# Mutating a nanobody against a glycosyltransferase family 4 protein

Target, a glycosyltransferase family 4 protein from Methanosarcinales: MRILMLNYEYPPLGGGGSNACKYILKEFAKKNLEVDLVTSSSVNTFETEKMGSTISIYKLPVNKKDIHYWTQREIITYSLKAHSFIKNITKFRGSCS

Starting nanobody, numbered sequentially along the chain: DVQLVESGGGLVQAGGSLRVSCAASGRTFSLIVMGWFRQAPGKEREFVAAIILIGGSTYYADSVKGRFTISRDSAKNTVYLQMNSLKPEDTAVYYCAADGQVIIIDDTLHFGGAYWGQGTQVTVSS

Predicted starting complex, target first:
């Protein structure tokens, strides 16, 4: 079983919704579920984070200006980059069988 | 925030066709998924169809595959559900739902619907 999560905000970006996302990932990690989260970078470069052995967090640059406020342009940038990233996500995980 | 308004419901004979629409307004740029749920009297609300707004990937409940088609008009922030070969068991209130996050498990889409419309009645007579 492989889980793909799409959410444009993850700490330190955003507020309550991003904290809920982190909480959900911690619960998935406790259950040893394989999860890819595609989210946004606060530092305007592509970044990755691992949580436990099974959670991969991919942070896409969106030219973020304020970590607590989202503009229309920033969210649209995320959506376009996430679409492209997902088509190629298996390159980052290795190919399946 | 986001407002969803359904339209196009009505009465149709079995075997007929109907198209329902969902227009989104407000902060629509924050949405990544839109879709349809339905609820018949005395039953729980069930998933019908969804579309990922970037890329256009579509997902359907098994009970409607081959008969229903979800599509979108990005210029109008509107999602359509074309319902063909309608059966009396398709009778329900059809709700539009949307969300800024989605979870995909083994090619099955899950979203909780952060936003909901008021629903549109579809009645299929025999």
């Amino acid at each position: 079983m492989r889980i793909l999560m799409l959410n444009y905000e993850y700490p330190p970006l955003g507020g309550g919704g991003s904290n809920a996302c982190k909480y959900i990932l911690k619960e998935f990690a406790k259950k040893n579920l394989e999860v890819d989260l595609v989210t946004s970078s606060s530092v305007n470069t592509f970044e990755t984070e691992k949580m436990g052995s099974t959670i991969s967090i991919y942070k896409l640059p969106v030219n973020k200006k304020d970590i607590h406020y989202w503009t229309q342009r920033e969210i649209i940038t995320y959506s376009l980059k996430a679409h492209s990233f997902i088509k190629n996500i298996t390159k980052f995980r290795g190919s399946c069988s | 925030d986001v407002q969803l308004v359904e339209s196009g419901g009505g009465l149709v004979q079995a075997g007929g066709s109907l198209r329902v629409s969902c227009a989104a307004s407000g902060r629509t740029f924050s949405l990544i998924v839109m879709g349809w749920f339905r609820q018949a009297p005395g039953k729980e609300r069930e998933f019908v169809a969804a579309i990922i707004l970037i890329g256009g990937s579509t997902y359907y409940a098994d009970s409607v595959k081959g008969r229903f088609t979800i599509s979108r008009d990005s210029a109008k922030n509107t999602v359509y559900l074309q319902m063909n070969s309608l059966k009396p068991e398709d009778t329900a209130v059809y709700y539009c739902a949307a969300d800024g996050q989605v979870i995909i498990i083994d090619d099955t889409l899950h979203f909780g619907g952060a936003y909901w419309g008021q629903g549109t009645q579809v009645t299929v007579s025999s």

All structures and changes in binding described here were computed, not measured.

## V102I and I105L

The variant carrying V102I and I105L was predicted to bind worse than the starting design. Both positions lay in CDR3, along a target strand: Val102 had formed a backbone hydrogen bond with the target's Leu6, and Ile105 had rested against its Met1 and Ile3. The variant could not be placed reliably, hinting that shape mattered even among similar hydrophobic side chains.

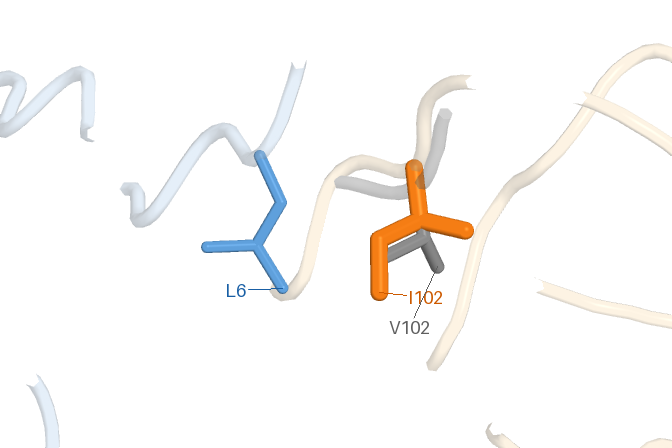
V102I beside the target's Leu6, with the old side chain gray, the new one orange and target residues blue. Throughout, dashed lines are the polar contacts of just the one model drawn; the text counts only contacts that most of the models share.

## I54T and I105D

Together, I54T and I105D were expected to hurt binding severely, and no dependable model of the complex emerged. Ile54 in CDR2 had leaned on Ser79 and His83 of a target helix. Threonine offered less nonpolar surface there, while aspartate put a charge where Ile105 had met hydrophobic partners. Either could have been costly.

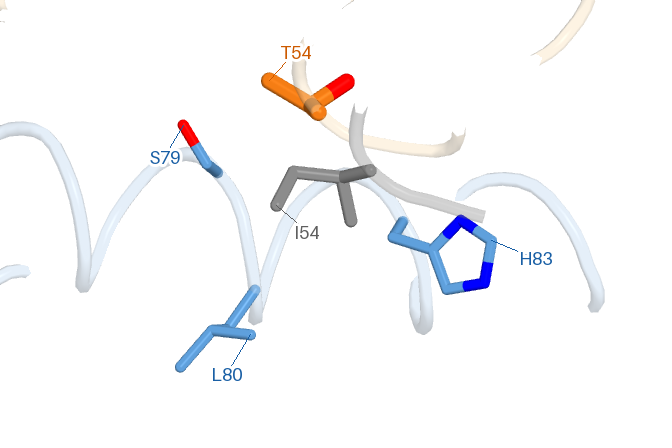
I54T with the target's Ser79, Leu80 and His83.

## S30R and I103P

The calculation strongly disfavored S30R with I103P. Ser30 in CDR1 had only grazed the target's Tyr8 and Ile75, whereas Ile103 had lain against its Met5. The new arrangement was uncertain, but proline may have distorted CDR3 between its backbone-bonded positions, 102 and 104, or arginine may have crowded CDR1.

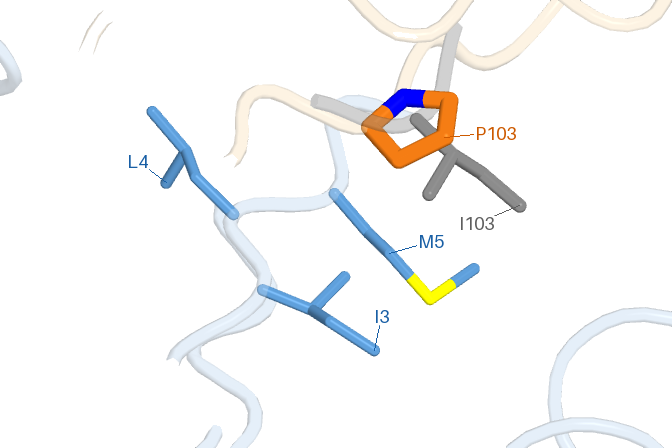
I103P with the target's Ile3, Leu4 and Met5.

## I104P and D106E

I104P and D106E were predicted to impair binding greatly, leaving no trustworthy pose. Ile104 had contacted the target's Leu4 and hydrogen-bonded to it, backbone to backbone, while Asp106 had touched Met1. Proline lacks an amide hydrogen and pairs poorly in strands, making it a plausible cause, although the longer glutamate may have contributed.

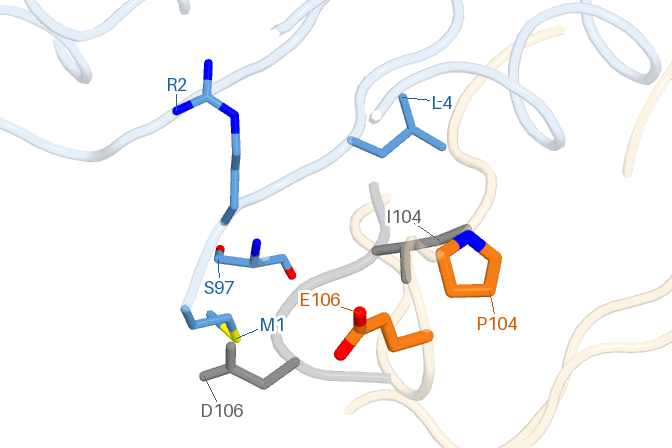
I104P and D106E with the target's Met1, Arg2, Leu4 and Ser97.

## I54L and G55I

With I54L and G55I, predicted binding was about unchanged, and the starting design remained the running best. Leu54 kept the contact with the target's Ser79 but lost His83. Ile55 settled against that histidine, which glycine had only brushed, so one contact may have replaced the other.

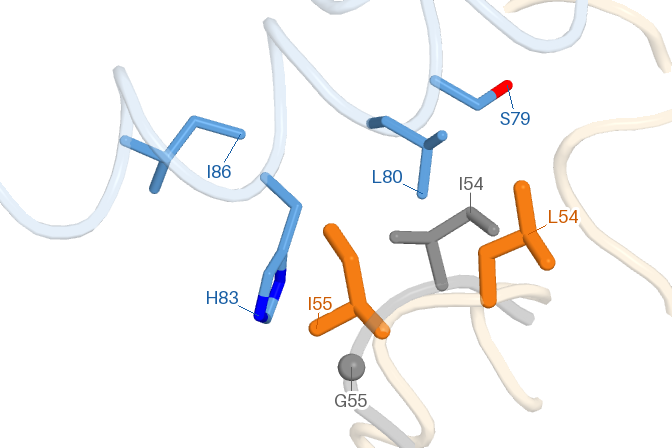
I54L and G55I with the target's Ser79, Leu80, His83 and Ile86.

## Q101R and G112D

A variant with Q101R and G112D was predicted to bind far worse and had no well-defined position on the target. Gln101 had both touched and hydrogen-bonded to the target's Asn7, a pairing that a longer, charged arginine might not reproduce. Gly112, also in CDR3, had made no lasting contact, but replacing it could have restricted the loop.

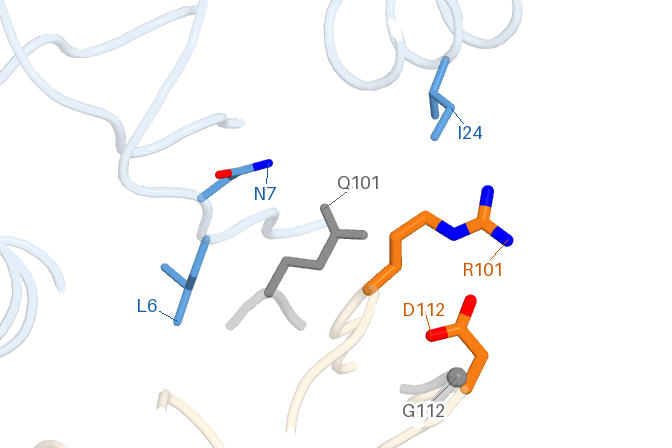
Q101R and G112D, overlaid on the earlier design's pose, with the target's Leu6, Asn7 and Ile24.

## G55A and I104V

The pair G55A and I104V was disfavored by the calculation, and its binding geometry remained unresolved. Position 55, near the target's His83, had already accommodated isoleucine alongside I54L. That cast some suspicion on Val104, which offered the target's Leu4 less hydrophobic surface than isoleucine had.

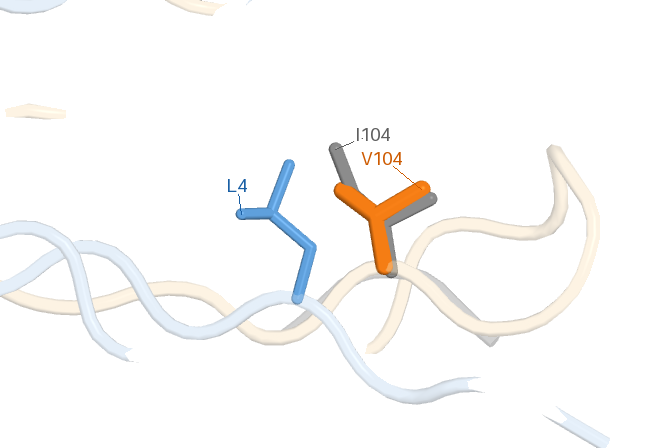
I104V beside the target's Leu4.

## I32L and G100N

Combining I32L with G100N was predicted to improve binding, and this variant became the running best. In CDR1, Leu32 retained isoleucine's contact with the target's Leu6 and also reached Tyr78, perhaps by better filling the space between strand and helix. Asn100 in CDR3, like the glycine before it, only skimmed Leu6, Asn7 and Tyr8. Neither mutation was tested alone.

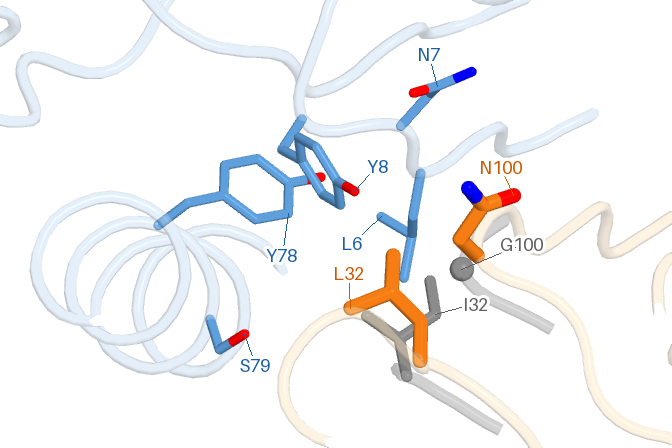
I32L and G100N with the target's Leu6, Asn7, Tyr8, Tyr78 and Ser79.

## I54K and D106T

Added to the new running best, I54K and D106T were expected to hurt considerably. Asp106 had been touching the target's Met1 and hydrogen-bonding to the backbone of Arg2, partly through its own backbone. Threonine may have disturbed this arrangement, while lysine brought a charge to Ile54's site by Ser79 and His83. No reliable complex was available to distinguish these explanations.

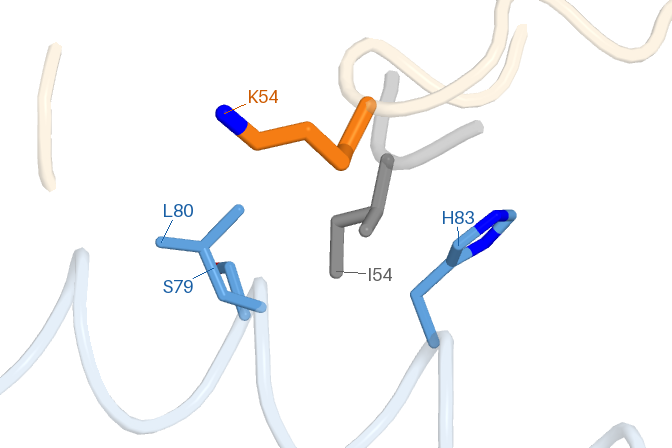
I54K with the target's Ser79, Leu80 and His83.

## L32E and D106S

Predicted binding was much worse with L32E and D106S, and the modelled placement was doubtful. Glutamate put a carboxylate where Leu32 had met the target's Leu6 and Tyr78, probably a poor place to bury charge. Serine meanwhile removed the carboxylate of Asp106 beside the target's Arg2.

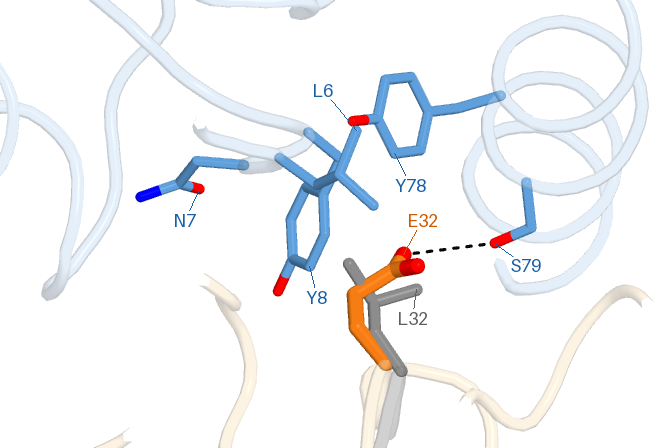
L32E with the target's Leu6, Asn7, Tyr8, Tyr78 and Ser79.

## I54K and I104M

Pairing I54K with I104M was heavily disfavored, again without a credible pose. Lysine at the helix contact was shared with an earlier disfavored variant, but was never isolated. Methionine, though hydrophobic, lacks isoleucine's strand-favoring β-branch and may have paired less well with the target's Leu4.

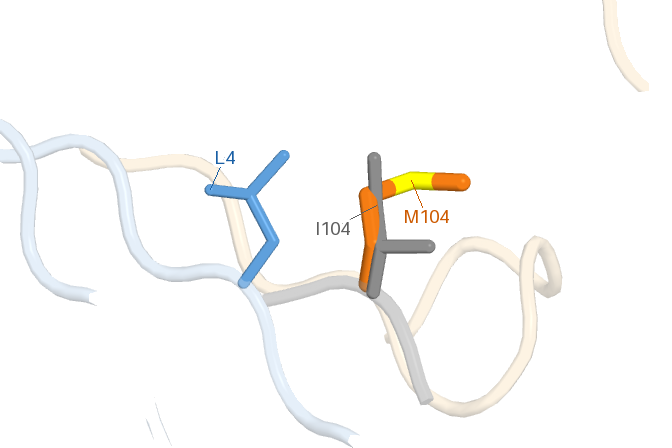
I104M beside the target's Leu4.

## F29L and I104A

The mutations F29L and I104A were predicted to impair binding sharply. Phe29 in CDR1 had lain against Gln72 and Ile75 of the target helix, and Ile104 against Leu4. Both replacements were smaller, so lost hydrophobic packing was a reasonable explanation, though the model was too uncertain to show it.

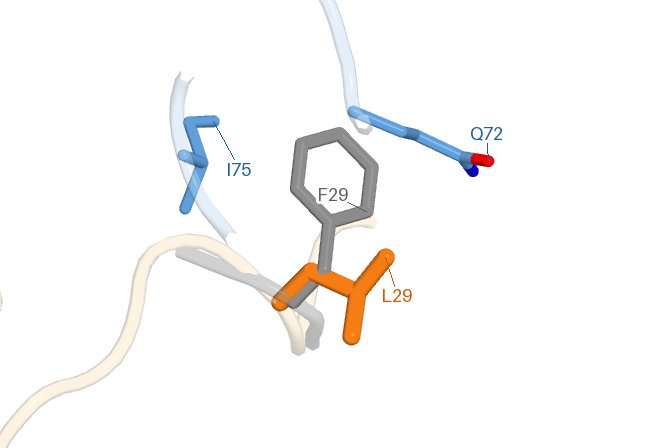
F29L with the target's Gln72 and Ile75.

## S30I and L32M

The variant bearing S30I and L32M was predicted to bind better and took over as the running best. Ser30 had been touching the target's Tyr8; Ile30 instead met Ile75, a good hydrophobic match. Flexible Met32 took up contact with Tyr8 in place of leucine's Leu6 and Tyr78. The benefit could have come from either mutation or their combination.

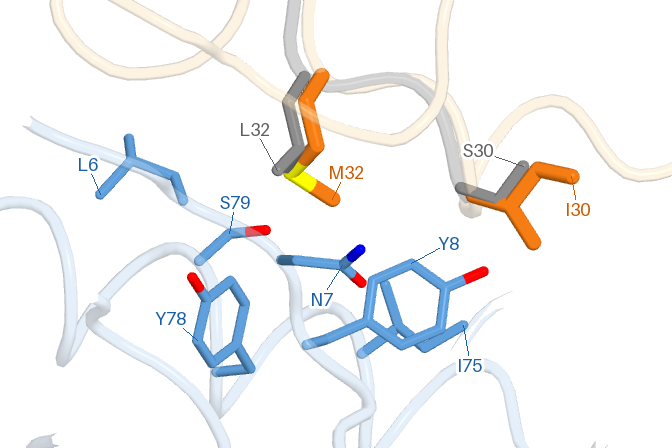
L32M and S30I with the target's Leu6, Asn7, Tyr8, Ile75, Tyr78 and Ser79.

## F29Q and G55Y

F29Q with G55Y was expected to hurt binding. Gln29 kept the target's Gln72 but lost Ile75. Tyr55 reached Leu6, Ser79 and His83 and hydrogen-bonded to the Ser79 backbone, while the binder's Ile54 lost His83. Ile30 and Asn100 also gained interactions with the target's Tyr8. The additions apparently did not offset the lost packing against the helix.

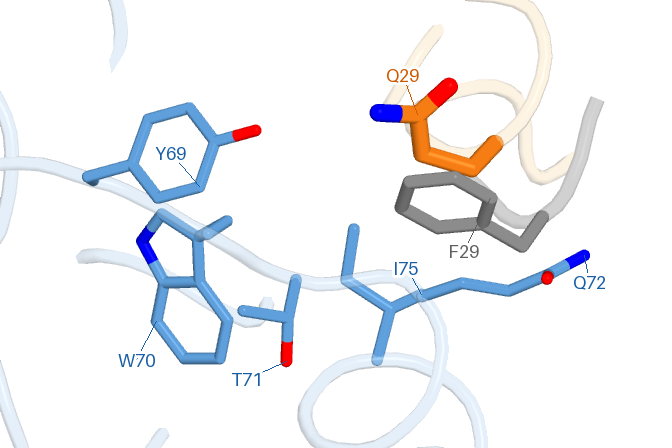
F29Q with the target's Tyr69, Trp70, Thr71, Gln72 and Ile75.

## I30V and M32I

The calculation disfavored I30V combined with M32I. Locally, little seemed lost: Val30 still touched the target's Ile75 and gained a backbone hydrogen bond to Tyr8, while Ile32 contacted both Leu6 and Tyr8. Farther away, however, the binder's Asp106 lost its Met1 contact and hydrogen bonding to Arg2, suggesting a shift that loosened the end of the paired strand.

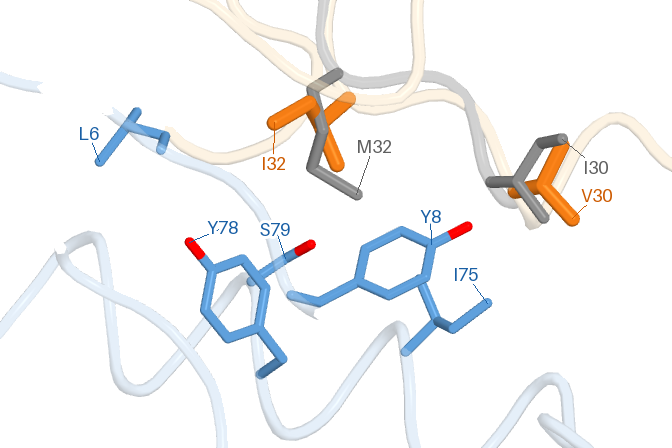
M32I and I30V with the target's Leu6, Tyr8, Ile75, Tyr78 and Ser79.

## M32L and D107S

M32L and D107S made little predicted difference and were not carried forward. Leu32 touched the target's Leu6 and Tyr78 as well as Tyr8, and position 107 in CDR3 made no persistent contact before or after. Leucine and methionine thus seemed comparable at position 32, hinting that Ile30 had mattered more in the earlier gain.

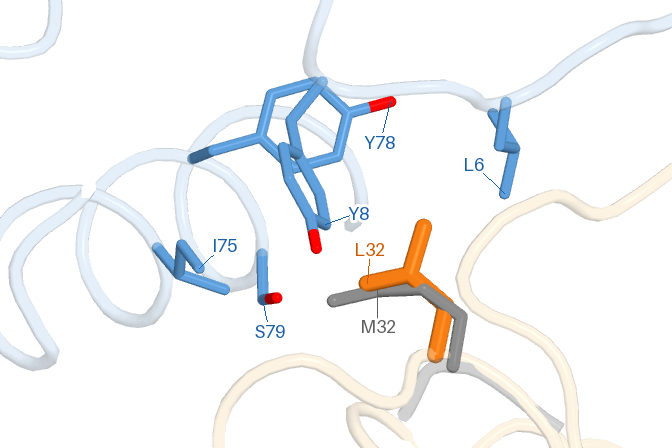
M32L with the target's Leu6, Tyr8, Ile75, Tyr78 and Ser79.

## L31I and A114K

Introducing L31I and A114K was predicted to improve binding, making this variant the running best. Neither position 31 in CDR1 nor position 114 in CDR3 touched the target consistently, with either side chain. The contacts therefore did not explain the gain, although an effect on loop shape was possible.

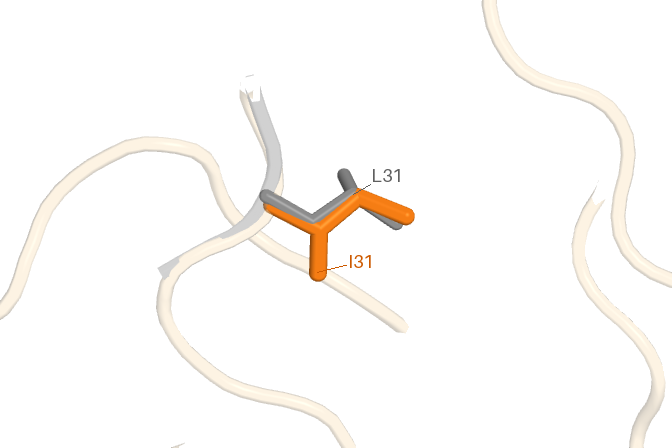
L31I, with no target residue near enough to be drawn.

## M32L and I105Y

With M32L and I105Y, the nanobody was predicted to bind worse. Leu32 again added the target's Leu6 and Tyr78 to the Tyr8 contact, and the binder's Arg27 gained a hydrogen bond to the backbone of the target's Trp70. Tyr105 kept Met1 and Ile3, but neighboring Asp106 lost its hydrogen bonding to Arg2. Since M32L had appeared tolerable before, the bulky tyrosine was the likelier cause.

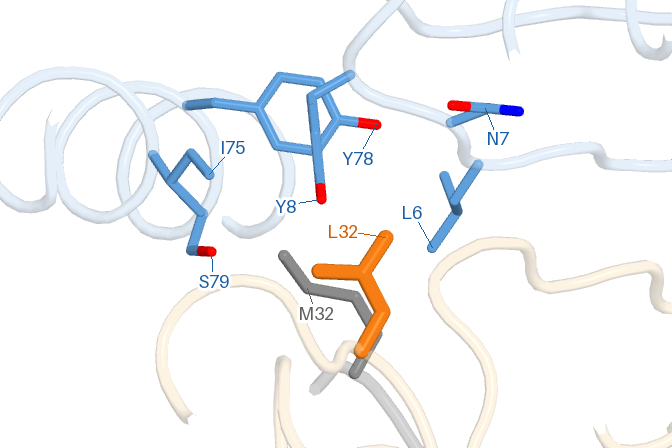
M32L with the target's Leu6, Asn7, Tyr8, Ile75, Tyr78 and Ser79.

## The final design

The best design overall carried S30I, L31I, I32M, G100N and A114K: DVQLVESGGGLVQAGGSLRVSCAASGRTFIIMVMGWFRQAPGKEREFVAAIILIGGSTYYADSVKGRFTISRDSAKNTVYLQMNSLKPEDTAVYYCAADNQVIIIDDTLHFGGKYWGQGTQVTVSS

It was predicted to bind far better than the starting nanobody, and its interface was modelled with confidence.

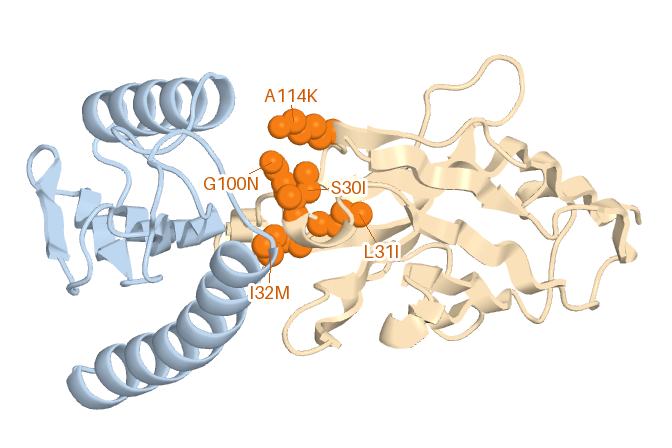
The final complex, with the target pale blue, the binder pale orange and side chains that differ from the start as orange spheres.

## What the predictions favored

The predictions favored an extended CDR3 paired with the target strand from Arg2 to Asn7. Binder residues Val102, Ile104 and Asp106 supplied backbone hydrogen bonds to Leu6, Leu4 and Arg2, while Ile103 covered Met5 and Ile105 covered Met1 and Ile3. Hydrophobic, β-branched side chains suited positions 102 to 105, flanked by polar ones: Asn100 and Gln101 hydrogen-bonded to the target's Tyr8 and Asn7.

Elsewhere, nonpolar packing was preferred: aromatic Phe29 against the target's Gln72 and Ile75, Ile30 against Ile75, methionine or leucine at position 32 near Tyr8, and an aliphatic residue at position 54 by Ser79 and His83.

The calculations argued against proline in the paired strand, charge at the hydrophobic positions, smaller side chains at 29 and 104, and changes that loosened Asp106. Every variant altering positions 101 to 106 was disfavored, although mutations always came in pairs, so individual preferences remained inferences. Extra contacts alone did not ensure better predicted binding, particularly when existing ones were lost.